# Designing a nanobody against a helix-turn-helix protein

Target, a helix-turn-helix protein: MPDVNLPAYPLLEQILKLKGFSLQPMYSNREVAEIFGVSIRAIQDRIKRGGLTPRNLPGRARFLPLDLEQFLANSLKTIR

Starting nanobody, with both chains numbered sequentially: QVQLVESGGGLVQAGGSLRLSCAASGSISGAYSMGWYRQAPGKQRELVAAIRYFDLLVYADSVKGRFTLSRDNAKNTVYLQMNSLKPEDTAVYYCNVRDYRSYWGQGTQVTVSS

In silico complex, binder last:
């Protein structure tokens, strides 16, 4: 039987639960900074380096939950 | 699966220094945290230091200013520089890699004599 308790975004949802946030359909740079406990400048720097790729989304939204999950999954990957 | 190899533990006098290293063999894809926990006899295992997403460095309050975590250019190895060691730092130190689960090394004994 598949593991019916595994969430769609297991890394992101672990961090959201720890921080007391709800899963949202989209995230701004500010919201991502709050979730990860970093400055907005740190988000902007990571965008410049290519670790986060912003999307063209409504309003101030720039990221989907999948984008944050993939970022977390690649956080310790060896840089070539 | 990830295998974690710790080294650098030993016996040292109070005020001394040790450097622990942990190398991960295999892929750490899917992980967002790598670092060190410790467990003293009769105590719960506690976080000592970790490097996480955004290259965040997290330290236990009891080791701030004395311990420094660093990561090499390959990013599969972390080092814990332990300065101004106290008898209270005596513990087994475990390397840890975390995704939604935890992976642990075998542990290395650090003993700080007075």
């Amino acid at each position: 039987m598949p593991d019916v308790n595994l969430p769609a975004y297991p890394l992101l949802e672990q961090i959201l639960k720890l921080k007391g946030f709800s899963l949202q359909p989209m995230y701004s740079n500010r919201e991502v900074a709050e979730i990860f406990g970093v400055s907005i400048r740190a988000i902007q720097d990571r965008i410049k380096r290519g670790g986060l790729t912003p999307r063209n989304l409504p309003g101030r939204a720039r990221f989907l939950p999948l984008d944050l999950e993939q970022f977390l999954a690649n956080s310790l990957k060896t840089i070539r | 699966q990830v295998q974690l190899v710790e080294s650098g533990g030993g016996l040292v006098q109070a005020g001394g220094s040790l450097r622990l290293s942990c190398a991960a063999s295999g892929s750490i894809s899917g992980a967002y945290s790598m670092g060190w926990y410790r467990q003293a006899p009769g105590k719960q295992r506690e976080l000592v230091a970790a490097i996480r997403y955004f290259d965040l460095l997290v330290y236990a309050d009891s080791v701030k200013g004395r311990f420094t975590l660093s990561r090499d250019n390959a990013k599969n190895t972390v080092y814990l520089q332990m300065n101004s060691l106290k008898p209270e730092d005596t513990a087994v130190y475990y390397c840890n890699v975390r995704d939604y689960r935890s992976y642990w090394g075998q542990g290395t004994q650090v003993t700080v004599s007075s």

All structures here, and all verdicts on whether binding rises, falls or holds steady, come from computation rather than measurement.

## CDR2 and its surroundings

The binder's Leu56, in CDR2, rests against the target's Val38. How does Leu56Thr compare with the starting design, our initial reference?

It is predicted to bind far more weakly, and no reliable bound structure emerges. Threonine is shorter and more polar, so it probably covers the valine's nonpolar surface poorly.

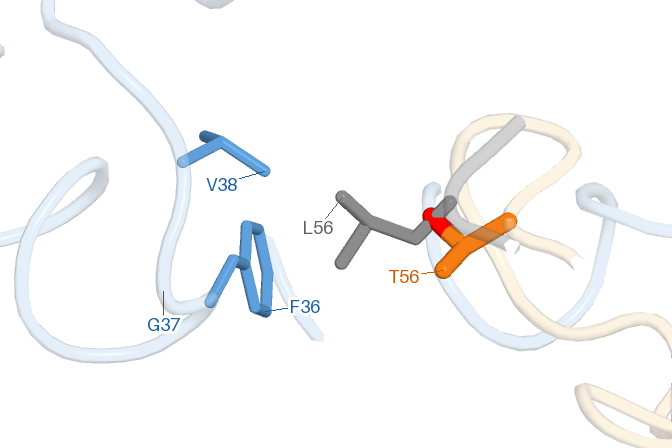
Leu56Thr near Phe36, Gly37 and Val38, with the old side chain gray, the new one orange and target residues blue. In every panel, a dashed line is a polar contact in that particular model; the text follows the consensus of the predictions, so the two can differ.

The binder's Met34, in CDR1, grazes the target's Leu76, while its Phe54, in CDR2, nestles among Phe36, Val38, Ala42, Ile43, Arg46, Leu52 and Phe71. What follows from Met34Tyr with Phe54Val?

A large loss is predicted, with the binder's position left uncertain. Valine would leave much of this mostly hydrophobic pocket empty, although the bulky tyrosine at 34 may also contribute.

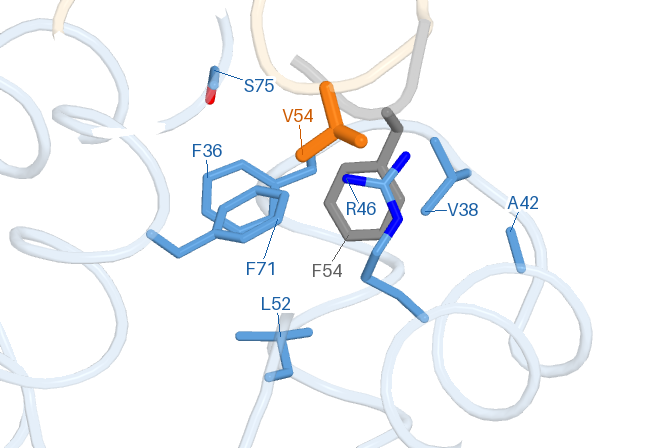
Phe54Val, laid onto the reference pose, near the target's Phe36, Val38, Arg46 and Phe71.

The binder's Tyr53, also in CDR2, lies against the target's Ile15, Phe36, Phe71 and Leu72. What does Tyr53Val do?

This substitution is expected to reduce affinity sharply, and it yields no dependable complex. Valine is hydrophobic but probably too small to span the patch as a ring does.

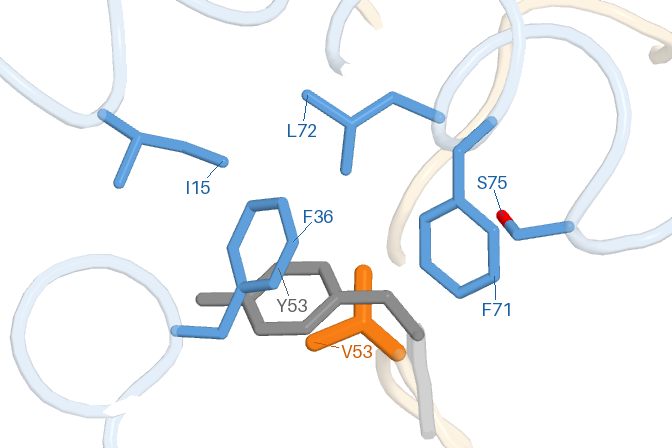
Tyr53Val near the target's Ile15, Phe36, Phe71 and Leu72.

In CDR1, the binder's Gly30 makes a backbone-to-backbone hydrogen bond with the target's Ala73. How does Gly30Ser fare alongside Phe54Tyr in the pocket and Leu56Thr beside the target's Val38?

The design is predicted to bind much more weakly and has no convincing placement. Leu56Thr alone has a similar effect, so this says little about the other substitutions.

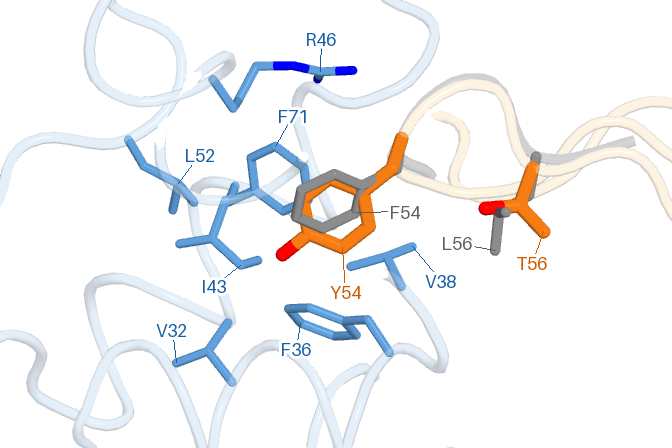
Phe54Tyr and Leu56Thr, laid onto the reference pose, near the target's Phe36, Val38, Ile43 and Arg46.

In CDR2, the binder's Asp55 forms a salt bridge with the target's Arg46, and its Ile51 only brushes Leu76. What happens when Ile51Val and Asp55Trp join Gly30Tyr at the backbone contact with the target's Ala73?

Together they are predicted to diminish binding greatly, leaving the complex unresolved. Tryptophan cannot supply the negative charge that suits arginine, and tyrosine may crowd a close backbone approach, but their effects cannot be separated.

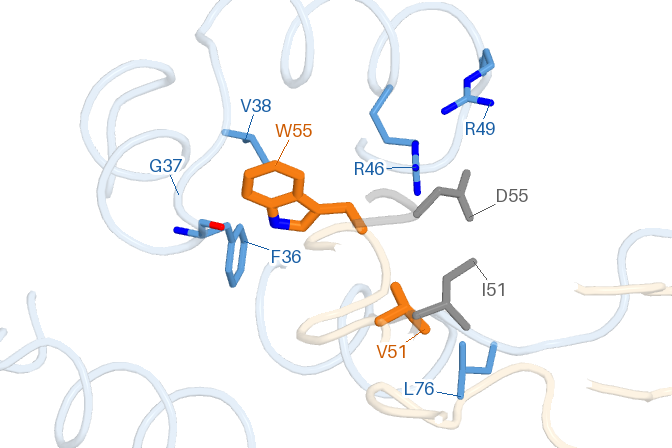
Asp55Trp and Ile51Val, laid onto the reference pose, near the target's Val38, Arg46 and Leu76.

## CDR3 and CDR1

The binder's Tyr100, in CDR3, packs against the target's Leu6 and Pro10 and has a backbone hydrogen bond to Gln14. How does Tyr100Met behave?

The predicted loss is large, and no trustworthy arrangement of the chains is found. Methionine has the same backbone, which suggests that the flat, rigid ring or its hydroxyl is what matters. The starting design is still the reference.

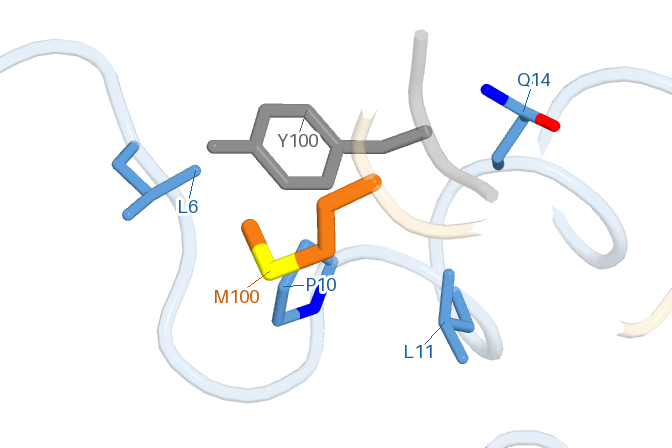
Tyr100Met, laid onto the reference pose, near the target's Leu6, Pro10, Leu11 and Gln14.

The binder's Ser29, in CDR1, makes only glancing contact with the target's Ala73. What is the effect of Ser29Asn?

It is predicted to boost binding, and this design becomes the reference. Asn29 settles against the target's Lys77, perhaps because the longer polar side chain reaches a loop that serine misses.

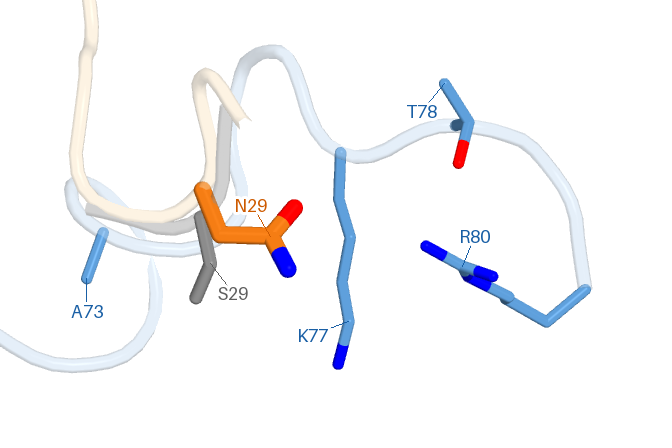
Ser29Asn near the target's Ala73, Lys77 and Thr78.

In CDR1, the binder's Ile28 leans on the target's Leu76, which its Ser33 just skims. Its Asp99, in CDR3, lightly touches the target's Leu11 and Gln14. What comes of Ile28Leu, Ser33Ala and Asp99Ser together?

The design is predicted to bind more tightly, so all three substitutions join Asn29 in the reference. Leu28 and Ala33 meet Leu76 much as their predecessors do, while Ser99 adds a backbone hydrogen bond to Gln14. The binder's framework also gains hydrogen bonds to the target's Thr78, from the Asn73 backbone and from Asn76. Removing a charge beside a leucine may help, though no single substitution can take the credit.

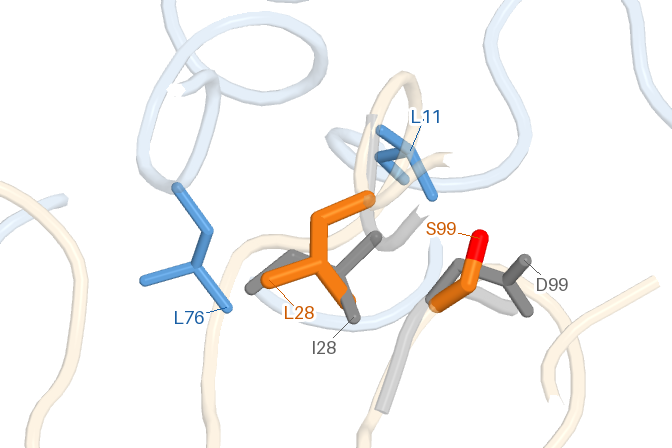
Ile28Leu and Asp99Ser with the target's Leu76 and Leu11.

The binder's Gly30 and Ser99 now both make backbone hydrogen bonds, to the target's Ala73 and Gln14 respectively. How does Gly30Ala with Ser99Pro compare?

A steep drop in affinity is predicted, with no well-defined binding mode. Proline stiffens the loop and lacks a backbone NH, while alanine restricts shapes open to glycine. Either could disturb these bonds.

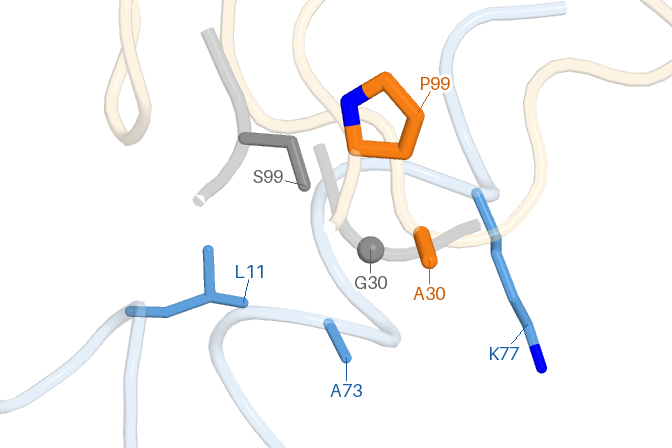
Gly30Ala and Ser99Pro near the target's Leu11, Ala73 and Lys77.

What about Leu28Ile, where the binder lies on the target's Leu76, paired with Gly30Ser at the backbone bond to Ala73?

This design is predicted to bind more weakly, and the reference stands. Ser30 keeps the bond and packs against Ala73, and the binder's Tyr100 picks up the target's Leu11. However, Ile28 has no stable contact, and the binder's Asn76 loses its bond to Thr78. Isoleucine does reach Leu76 in the starting design, so a shift of the loop caused by the pair is plausible.

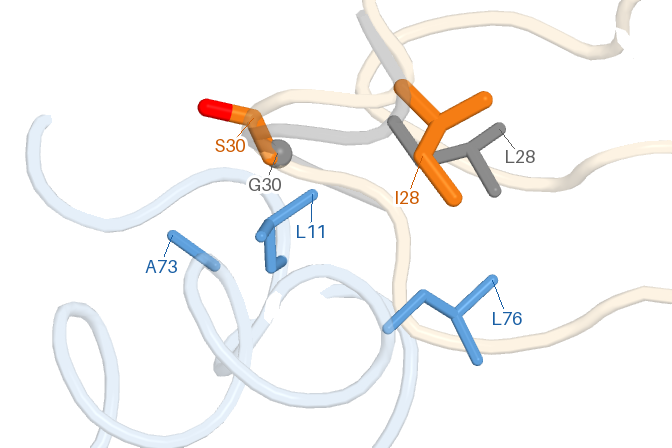
Gly30Ser and Leu28Ile near the target's Ala73 and Leu76.

## The hydrophobic patch around the target's Ile15 and Leu72

In the current reference, the binder's Tyr53 covers the target's Ile15, Phe36 and Leu72. What does Tyr53Ala do?

It is expected to reduce affinity greatly, and the binder cannot be placed with confidence. As with valine, a small side chain probably leaves a gap where the ring sits.

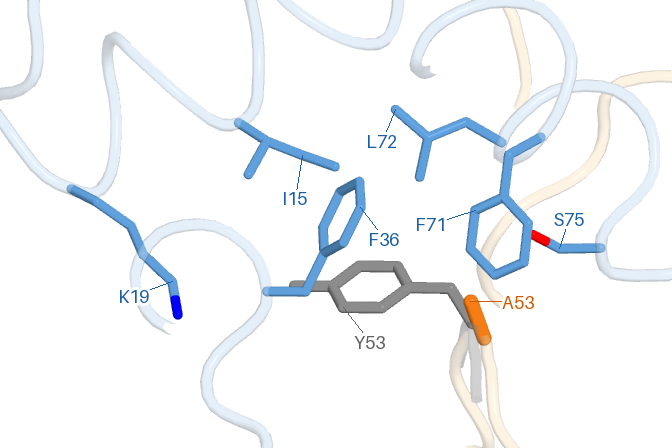
Tyr53Ala, laid onto the reference pose, near the target's Ile15, Phe36, Phe71 and Leu72.

The binder's Tyr32, in CDR1, packs against the target's Leu11, Gln14, Ile15 and Leu72 and hydrogen-bonds to Gln14. How does Tyr32Val fare with Gly30Ile at the Ala73 backbone contact?

The pair is predicted to diminish binding severely and gives no credible complex. Valine offers neither the ring nor the hydroxyl suited to this mixed surface, and a branched residue at 30 may add strain.

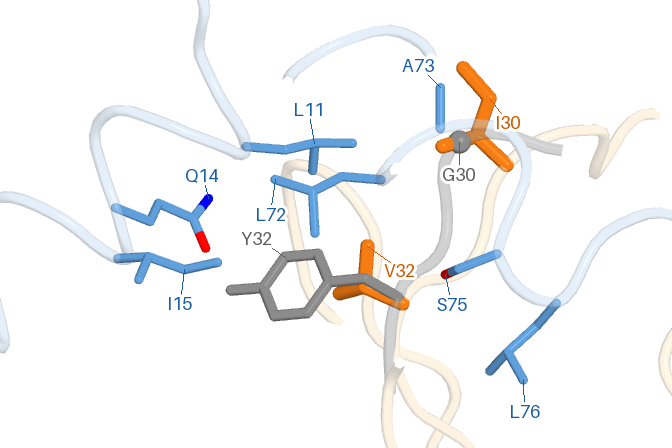
Tyr32Val and Gly30Ile near the target's Leu11, Gln14, Ile15, Leu72 and Ala73.

## CDR3 beside the target's Leu11 and Gln14

The binder's Ser99 bonds through its backbone to the target's Gln14, whereas its Arg101 has no lasting contact. What follows from Ser99Gly with Arg101Asn?

The substitutions are expected to enhance affinity, and both enter the reference. Gly99 keeps the bond, and Asn101 stays clear of the target. The binder's Tyr100 gives up Leu6 and its backbone bond to Gln14, but now packs against Leu11 and hydrogen-bonds to Glu69. The binder's Tyr32 no longer packs on Gln14. Glycine's flexibility may let Tyr100 find a better seat, though removing arginine could also matter.

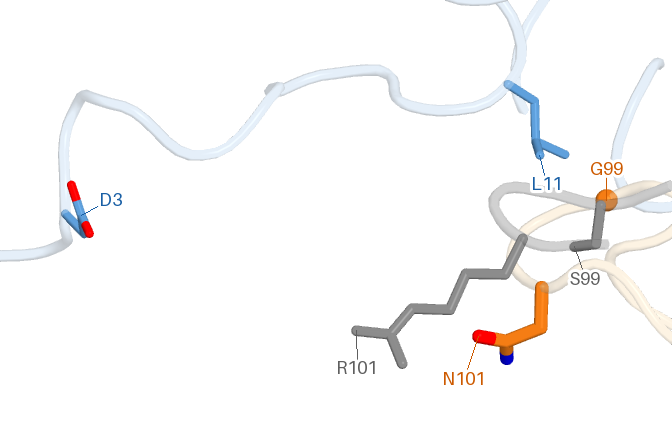
Ser99Gly and Arg101Asn near the target's Asp3 and Leu11.

## CDR2 and the flanking loops

The binder's Phe54 now sits among the target's Phe36, Val38, Ile43, Arg46 and Phe71, with its Leu56 on Val38 and its Ala33 grazing Leu76. What results from Ala33Tyr, Phe54Pro and Leu56Ile?

A large loss is predicted, and the docking is uncertain. Proline would both vacate much of the pocket and constrain CDR2, although the added bulk at 33 or altered branching at 56 may share responsibility.

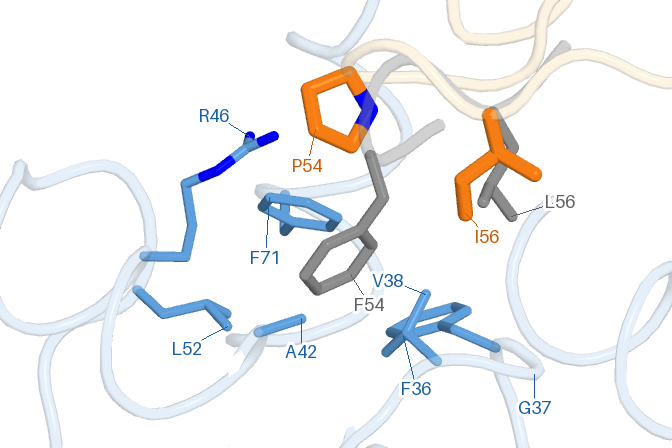
Phe54Pro and Leu56Ile, laid onto the reference pose, near the target's Phe36, Val38, Arg46 and Phe71.

How does the binder respond to Tyr53Trp, over the target's Ile15, Phe36 and Leu72, combined with Phe54Tyr in the neighboring pocket?

It is predicted to bind far more weakly, with no secure fit. Aromatic character alone appears insufficient: tryptophan may be too wide, or tyrosine's hydroxyl may lack a partner in the pocket.

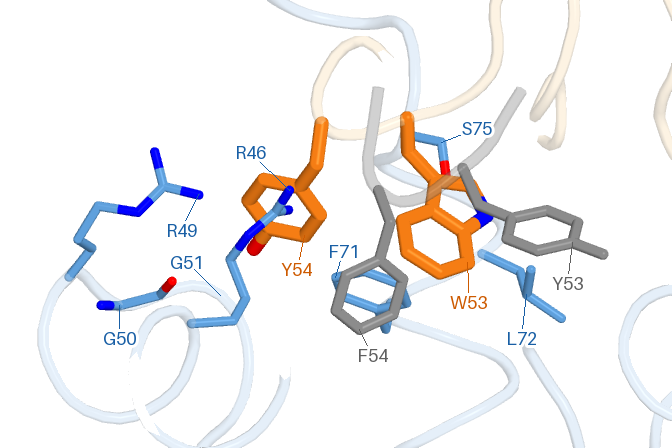
Phe54Tyr and Tyr53Trp, laid onto the reference pose, near the target's Arg46, Phe71 and Leu72.

The binder's Asn29 now only brushes the target's Ala73 and Lys77, its Asp55 pairs with Arg46, and its Gly99 bonds to Gln14. What do Asn29Ser, Asp55Gly and Gly99Asp do together?

They are predicted to diminish binding greatly, so the reference is unchanged. Ser29 makes the same faint contacts, but Gly55 forfeits the salt bridge and merely skims the target's Ile79. Asp99 loses the backbone bond, only grazing Leu11 and Gln14. The binder's Tyr100 trades Leu11 and Glu69 for packing on Leu6 and Pro7 and a backbone bond to Gln14. The lost charge pair and the shifted CDR3 probably both contribute.

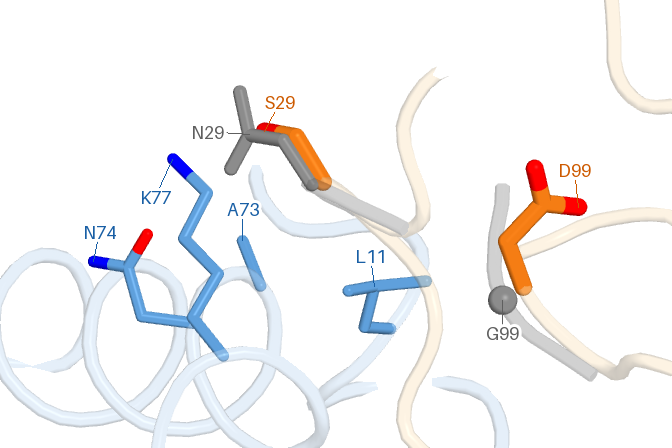
Asn29Ser and Gly99Asp near the target's Leu11, Ala73 and Lys77.

## The whole interface

The best design carries Ile28Leu, Ser29Asn, Ser33Ala, Asp99Gly and Arg101Asn. It is predicted to bind far more tightly than the start, with a confidently modelled interface.

Its sequence: QVQLVESGGGLVQAGGSLRLSCAASGSLNGAYAMGWYRQAPGKQRELVAAIRYFDLLVYADSVKGRFTLSRDNAKNTVYLQMNSLKPEDTAVYYCNVRGYNSYWGQGTQVTVSS

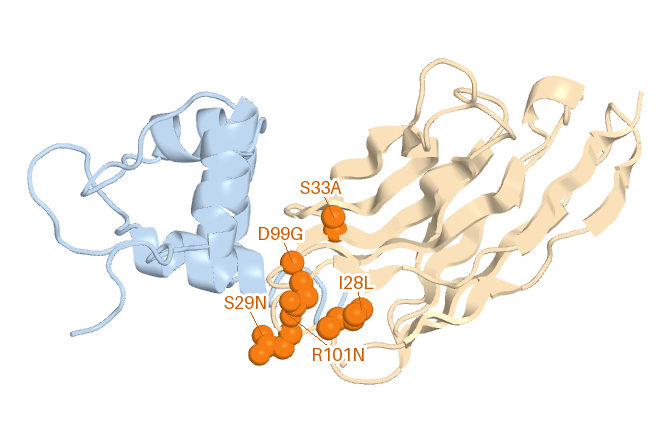
The final complex, with the target pale blue, the binder pale orange and side chains that differ from the start as orange spheres.

The predictions favor a binder that covers the target's hydrophobic surface with closely fitting side chains: Tyr53 on Ile15, Phe36 and Leu72, Phe54 in the pocket lined by Val38, Ile43 and Phe71, and Leu56 on Val38. Binder tyrosines at 32 and 100 combine packing on the target's Leu11 with hydrogen bonds to Gln14 and Glu69 respectively. Single substitutions support Tyr53, Leu56 and Tyr100 directly, whereas the case for Tyr32 and Phe54 rests on contacts and combined changes.

Around this core, the predictions favor an acidic residue at binder position 55 facing the target's Arg46, asparagine at 29 near Lys77, and glycines at 30 and 99 for backbone bonds to Ala73 and Gln14. The binder's Leu28, Ala31 and framework Arg71 enclose the target's Leu76. The predictions argue against shrinking the aromatic residues or shortening Leu56 to a polar side chain. Less certainly, they also disfavor enlarging both CDR2 rings, placing proline at 54 or 99, adding a side chain at 30, or removing the charge at 55.